# Reshaping a nanobody against FliL

The nanobody covers one face of a helix and a neighboring loop on the flagellar protein FliL from Reinekea. This surface mixes charged and polar side chains with small alanines and hydrophobic isoleucines.

Target sequence: MLSRCFKNRFRFFALSCAVSMGFSFAVAADLPPGTAYVELQPAFTLNYGQTTKVRYLQAAVTLRVRDELAAVVVAVHLDAIRHEIIMLFARQSEETVRSSVGREDILEQALEAVQALMIKETGEILVDRVLFTSWVVQS

Starting nanobody: QVQLQESGGGLVQAGGSLRLSCKASGIIFSRRIMTWYRQAPGKERELVALIGRFGNIITVDSVKGRFTISRDNVQNTVYLEMNNLKPEDTAVYYCNAIDSLTLENYWGQGTQVTVSS

Backbone model:
């Protein structure tokens, strides 16, 4: 009942910190071995101003996937994933892009968009986090 | 205890309409991706439509324009409005809830939809 981890569900236990404290019902989830990160290259650049000031967002986006097999599957769909994220960023207002609350909202929406796309294309969610590994707003 | 309860299935003539509902309890509904699947006899279960936490909607090509998914986060219910039904839509329709952070998913028991020609 430990989750059947999705690649190496038989890993055990060298992880006990010196002393095992009993395995009740609450299992704190460590990342499974083989957790992988897929970076969407190149970074995203969007211009959201047509004023005399140069205004743009530059964002680096990384996907966390549950194992290396999931990473290979996700990599097949990187163009579609990139398109979804570009469309998400493009519909944001400048005000949202500049705010920390707005950035967190965009992050959650990005995760949903990628997960929905993976379910559609592969039947599995595959991606469990989206990370903005850089987020630069220039004005 | 998580429960997903589908309702609204039944027998309908081709060209008719049905509205399926799936009421959820025991989960934080507003944080789930809600999905309708269907399984016809002798076939694998297939995606029909999905609605995300932020209203992002995916509908498969075979039902696009005929089926509409929606959700009510106050009533903890996801809906599938099915219009212009065809005999090929005959299946058991299942509701599914997916937690995007923990990756746990839960299934309803299914509701039968039968479309007569």

All structures and binding outcomes here come from computation, and none has been measured. Numbering is sequential along each chain and follows no antibody scheme. Each variant carries substitutions in the reference, the best binder so far, which is initially the starting nanobody.

## 1. G52T, F54I, S100T

In CDR2, Gly52 grazes target Glu112, while Phe54 lies against Glu108, Gln109 and Glu112. In CDR3, Ser100 makes a backbone hydrogen bond to target Gln115. What happens when all three become beta-branched?

The modelled interface deteriorates sharply, leaving no reliable pose. Branching close to the backbone may crowd these loops.

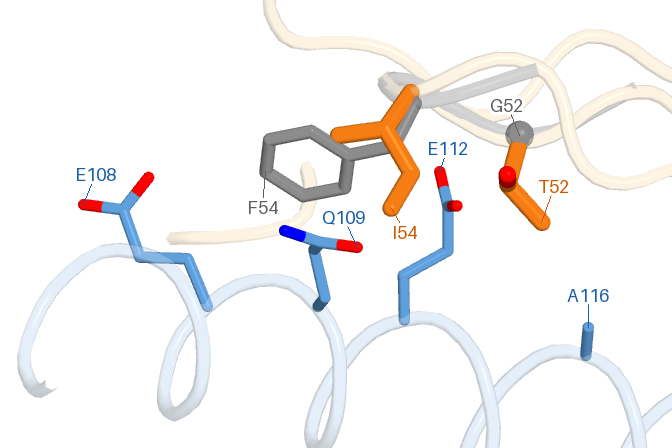
F54I and G52T are overlaid on the reference pose near target Glu108, Gln109 and Glu112, with old side chains gray, new ones orange and target residues blue. In every panel, a dashed line is a polar contact in that particular model; the text follows the consensus of the predictions, so the two can differ.

## 2. S100T, L103W

Binder Ser100 bonds to target Gln115, and Leu103 rests on target Ile125 and Asp128. How does CDR3 take to larger side chains?

This variant is a poorer predicted binder, and its placement is uncertain. Tryptophan may be too bulky, though threonine could share the blame.

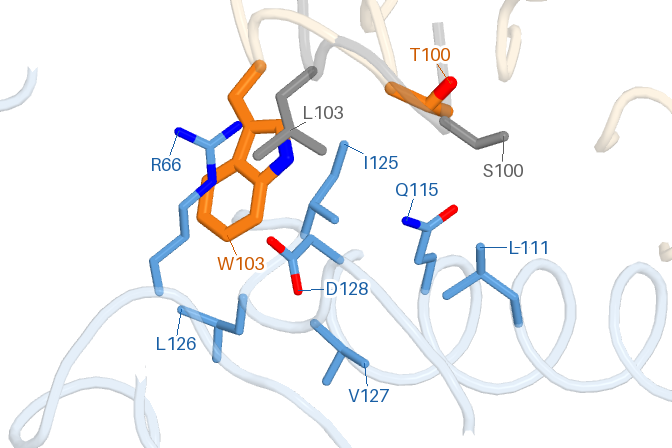
L103W and S100T appear with target Gln115, Ile125 and Asp128.

## 3. F54T, I58D, L101N

Binder Phe54 covers target Glu108, Gln109 and Glu112, Ile58 in CDR2 meets target Ala116 and Lys120, and Leu101 in CDR3 has a backbone hydrogen bond to target Arg129. What if all three turn polar?

The calculation strongly disfavors this and finds no dependable pose. Lost hydrophobic packing is a plausible cause.

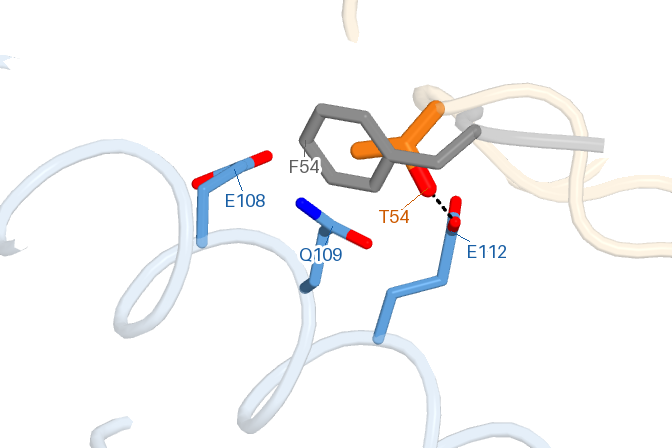
F54T is shown beside target Glu108, Gln109 and Glu112.

## 4. R31Y, I58K, S100N

Arg31 in CDR1 has no lasting contact, Ile58 touches target Ala116 and Lys120, and Ser100 bonds to target Gln115. What do tyrosine, lysine and asparagine bring?

The set is predicted to be harmless but no improvement, so the reference stays. Binder Lys58 forms a salt bridge with target Glu84 and lies along Ala116, Leu117 and Lys120, its long carbon chain probably standing in for isoleucine. Binder Asn100 keeps the backbone bond and adds hydrogen bonding and packing with Gln115, while framework Leu47 reaches target Ile119. Extra contacts need not make a better design.

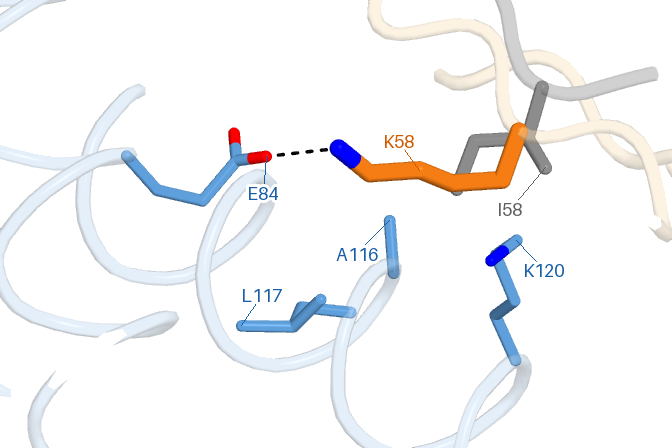
I58K is drawn with target Glu84, Ala116, Leu117 and Lys120.

## 5. F54M, N56D, L103W

Binder Phe54 sits against the target helix, Asn56 in CDR2 brushes target Glu112, Ala113 and Ala116, and Leu103 meets target Ile125 and Asp128. How do their replacements fare?

The result is a much poorer predicted binder with no settled pose. Aspartate may repel Glu112, but the other substitutions confound that reading.

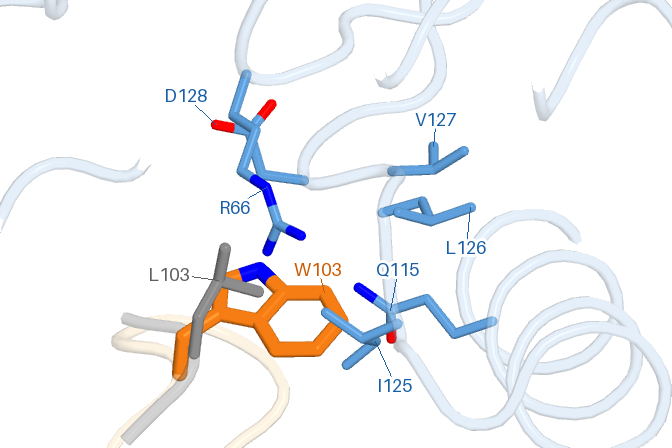
L103W is overlaid on the reference pose near target Ile125 and Asp128.

## 6. G52Y, L101F, L103F

Binder Gly52 skims target Glu112, Leu101 bonds to target Arg129, and Leu103 contacts target Ile125 and Asp128. What follows from putting aromatic rings at these positions?

They are predicted to be very harmful together. No trustworthy pose emerges, perhaps because the rings need more room than the interface offers.

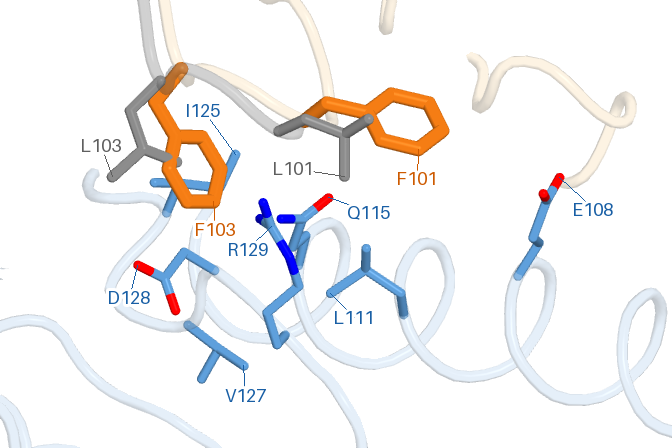
L103F and L101F are superimposed on the reference pose by target Ile125, Asp128 and Arg129.

## 7. F54H, S100N, L103Q

Binder Phe54 leans on the target helix, Ser100 bonds to target Gln115, and Leu103 touches target Ile125 and Asp128. Do histidine and amides suit these partly polar surroundings?

The variant is heavily disfavored by the calculation and cannot be placed reliably. Since S100N is tolerated in variant 4, suspicion falls more on the other two substitutions.

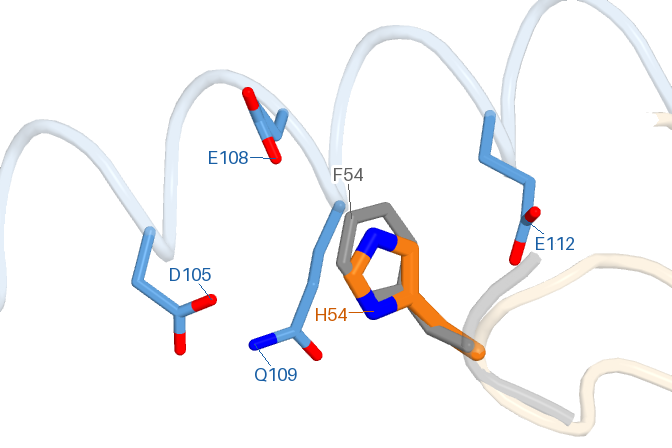
F54H appears beside target Asp105, Glu108, Gln109 and Glu112.

## 8. L50M, F54M, L103Y

Leu50 in CDR2 contacts target Ala116 and Ile119, Phe54 lies farther along that helix, and Leu103 meets target Ile125 and Asp128. What do two methionines and a tyrosine do here?

Predicted binding is far poorer, with no clear pose. These residues retain hydrophobic character, so shape may matter too.

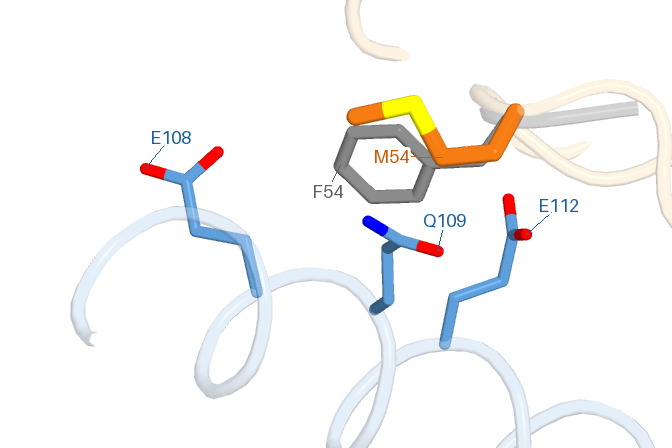
F54M is laid onto the reference pose beside target Glu108, Gln109 and Glu112.

## 9. L50F, S100I, L103T

Binder Leu50 rests on target Ala116 and Ile119, Ser100 bonds to target Gln115, and Leu103 covers target Ile125 and Asp128. What if the first two grow and the third shrinks?

The modelled interface deteriorates severely, and its contacts are uncertain. Crowding against the helix at binder position 50 or 100 could be responsible.

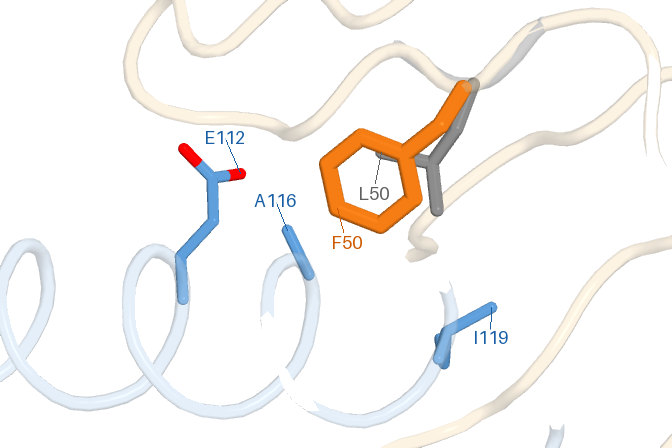
L50F is overlaid on the reference pose with target Glu112, Ala116 and Ile119.

## 10. G52R, L103I

Binder Gly52 only just reaches target Glu112, while Leu103 lies on target Ile125 and Asp128. How does a positive charge near the glutamate, paired with a leucine isomer, perform?

The pair is predicted to be very harmful and yields no credible pose. Arginine may not fit in glycine's space, however suitable its charge.

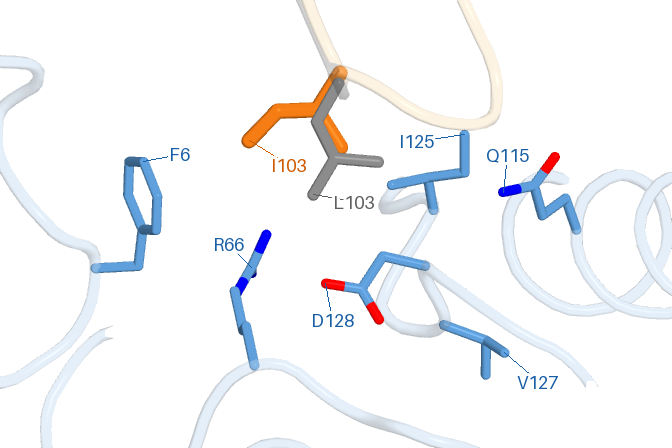
L103I is superimposed on the reference pose near target Gln115, Ile125 and Asp128.

## 11. I33F, N56S, I57R

Ile33 in CDR1 grazes target Gln115. In CDR2, Asn56 brushes target Glu112, Ala113 and Ala116, and Ile57 has no steady partner. What comes of changing these lightly engaged positions?

The calculation disfavors the variant. Binder Phe33 spreads over target Glu112, Gln115, Ala116 and Ile119, and Ser56 touches and hydrogen-bonds to Glu112. Binder Arg53 gains a salt bridge to target Glu108 and Ile98 reaches target Ile125, but Leu101 loses its backbone bond to target Arg129. These contacts do not readily explain the decline.

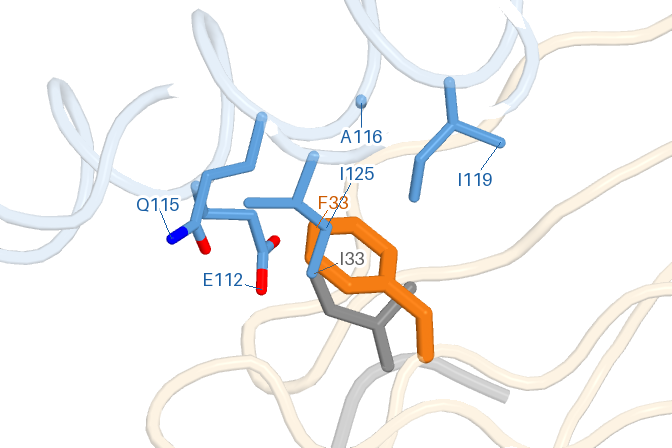
I33F is shown with target Glu112, Gln115, Ala116 and Ile119.

## 12. F54Y, I98V

Binder Phe54 covers target Glu108, Gln109 and Glu112, and Ile98 in CDR3 skims target Ile119 and Ile125. How much do an added hydroxyl and a removed carbon matter?

Together they give a far poorer predicted binder without a reliable pose. Valine may fall short of the target's isoleucines, or the hydroxyl may fit badly.

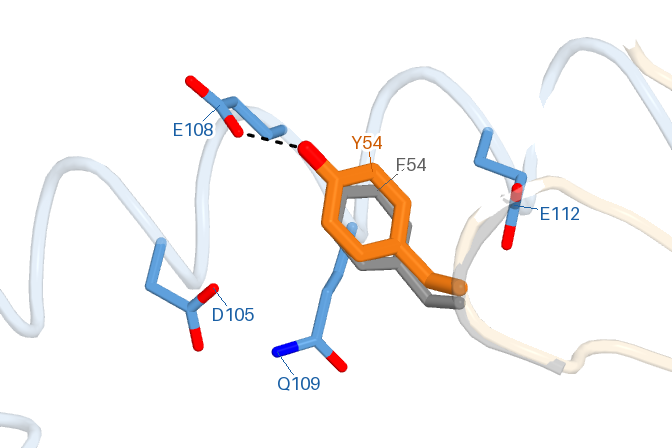
F54Y is drawn beside target Asp105, Glu108, Gln109 and Glu112.

## 13. I33M, R53Y, I98L

Binder Ile33 grazes target Gln115, Arg53 in CDR2 has a backbone hydrogen bond to target Glu112, and Ile98 brushes target Ile119 and Ile125. What is the effect of reshaping them?

The modelled interface improves, and this variant becomes the reference. In a shifted pose, binder Met33 packs against target Glu112 and Ala116, and Leu98 against target Ile125. Binder Tyr53 keeps the backbone bond, and Ser100 gains a hydrogen bond to target Gln115. Methionine and leucine may reach the surface more easily than isoleucine, though no substitution is tested alone.

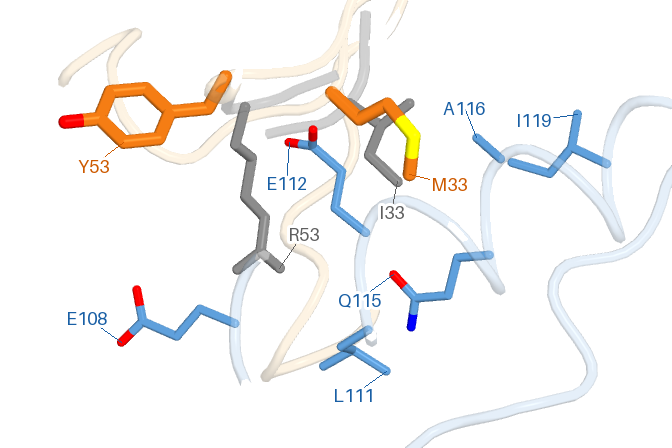
I33M and R53Y appear with target Glu108, Glu112, Gln115 and Ala116.

## 14. F54M, I58A, L98I

Binder Phe54 lies against the target helix, Ile58 meets target Ala116 and Lys120, and Leu98 touches target Ile125. What happens with two smaller residues and a return to isoleucine?

The calculation strongly disfavors the combination, leaving the pose unresolved. Packing is probably weakened at several points.

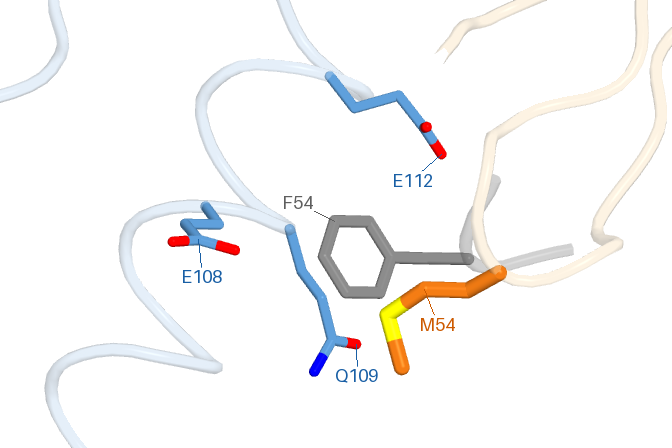
F54M is overlaid on the reference pose by target Glu108, Gln109 and Glu112.

## 15. L50A, S100P, L101I

Binder Leu50 contacts target Ala116, Ser100 hydrogen-bonds to target Gln115, and Leu101 has a backbone bond to target Arg129. How do alanine, proline and isoleucine compare?

They make a much poorer predicted binder with no dependable placement. Proline lacks both a hydroxyl and a backbone NH, which may disrupt bonding to Gln115, and alanine may leave a gap.

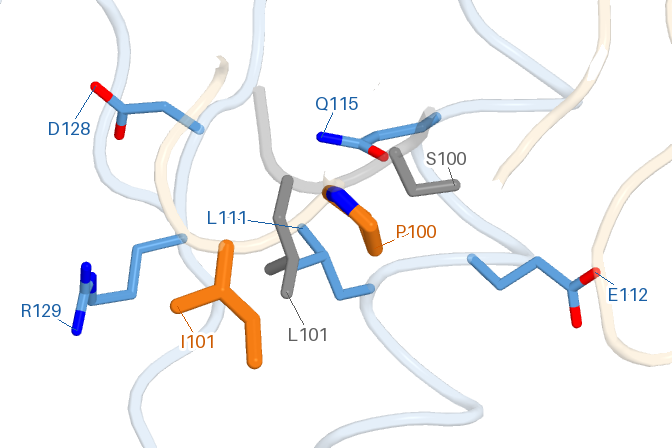
S100P and L101I are shown near target Leu111, Gln115 and Arg129.

## 16. G52R, F54Y

Binder Gly52 skims target Glu112, and Phe54 rests on target Glu108, Gln109 and Glu112. How do these substitutions behave together in the current reference?

The modelled interface deteriorates greatly, and no pose is convincing. Every replacement of Gly52 so far accompanies a large loss, suggesting tight space there.

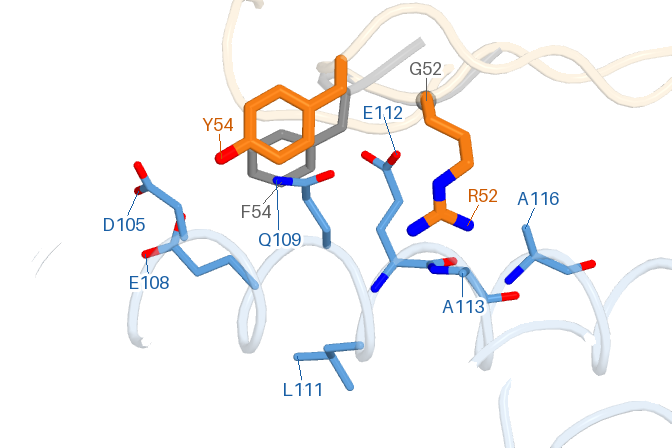
F54Y and G52R are laid onto the reference pose near target Glu108, Gln109 and Glu112.

## 17. L103T, N105Q

In CDR3, Leu103 now touches target Ile125, while Asn105 has no lasting contact. What does shortening one and lengthening the other do?

The pair is predicted to be helpful and is carried forward into the reference. The pose shifts: binder Thr103 meets target Ile125 and Asp128, and Gln105 also reaches Ile125, although binder Asn56 loses a hydrogen bond to target Glu112. Glutamine's extra length may contribute. L103T also occurs in the disfavored variant 9, so the accompanying substitutions appear to matter.

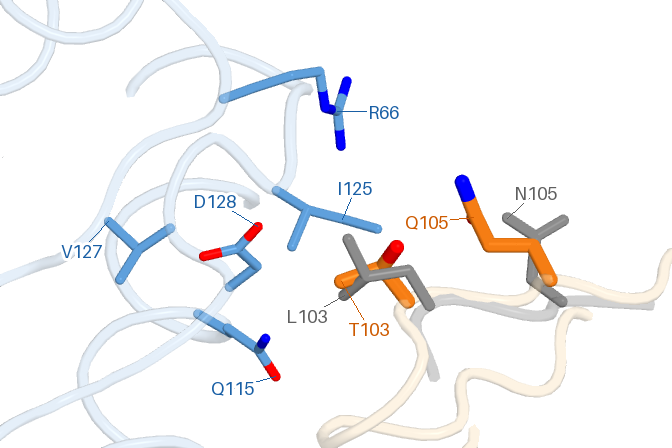
L103T and N105Q are drawn with target Gln115, Ile125 and Asp128.

## 18. F54S, N56I, D99R

Binder Phe54 covers target Glu108, Gln109 and Glu112, with a backbone bond to the last. Binder Asn56 brushes target Glu112, Ala113 and Ala116, and Asp99 in CDR3 has no steady partner. What results from serine, isoleucine and a charge reversal?

This is a better predicted binder and becomes the reference. Binder Ser54 keeps the backbone bond and the Gln109 contact, and adds a hydrogen bond to Glu112. Binder Ile56 packs against target Glu112 and Ala113, while Arg99 stays unengaged. Binder Tyr53 now lies on target Glu108 and Glu112 and hydrogen-bonds to the Glu108 backbone. Tyr53 and Ile56 may take over the lost ring's packing, which could explain the contrast with earlier Phe54 replacements.

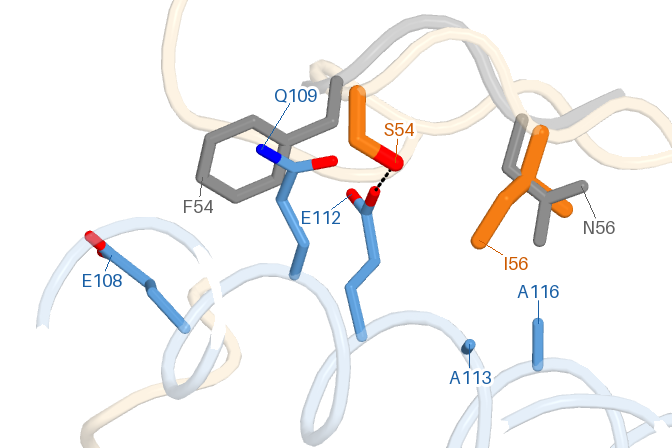
F54S and N56I appear beside target Glu108, Gln109, Glu112 and Ala113.

## What this target wants from a binder

Variant 18 is the best design overall, a far better predicted binder than the start, with a confidently modelled interface. It carries I33M, R53Y, F54S, N56I, I98L, D99R, L103T and N105Q.

Final nanobody: QVQLQESGGGLVQAGGSLRLSCKASGIIFSRRMMTWYRQAPGKERELVALIGYSGIIITVDSVKGRFTISRDNVQNTVYLEMNNLKPEDTAVYYCNALRSLTTEQYWGQGTQVTVSS

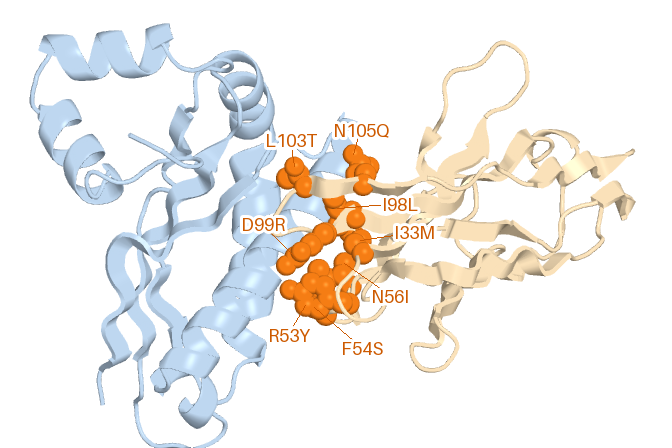
The final complex shows the target in pale blue and the binder in pale orange, with side chains that differ from the start as orange spheres.

Along the target helix, the predictions favor hydrophobic side chains. Binder Met33, Leu47, Leu50, Ile56 and Ile58 cover target Glu112, Ala113, Ala116, Ile119 and Lys120. Small polar residues complement them, with binder Ser54 bonding to target Glu112 and Ser100 to target Gln115. Target Glu108 receives packing from binder Tyr53 and Leu101 and a salt bridge from Arg31. Around target Ile125, the favored arrangement is binder Leu98, compact Thr103 and the longer Gln105.

The predictions disfavor variants that enlarge binder Gly52, replace Leu50 or Leu101, shorten Ile58, put an aromatic ring at 103, or place proline or a beta-branched residue at 100. Replacing Phe54 is favored only as serine, alongside neighbors that supply packing. Because every variant combines substitutions, these preferences are best read as applying to groups of residues.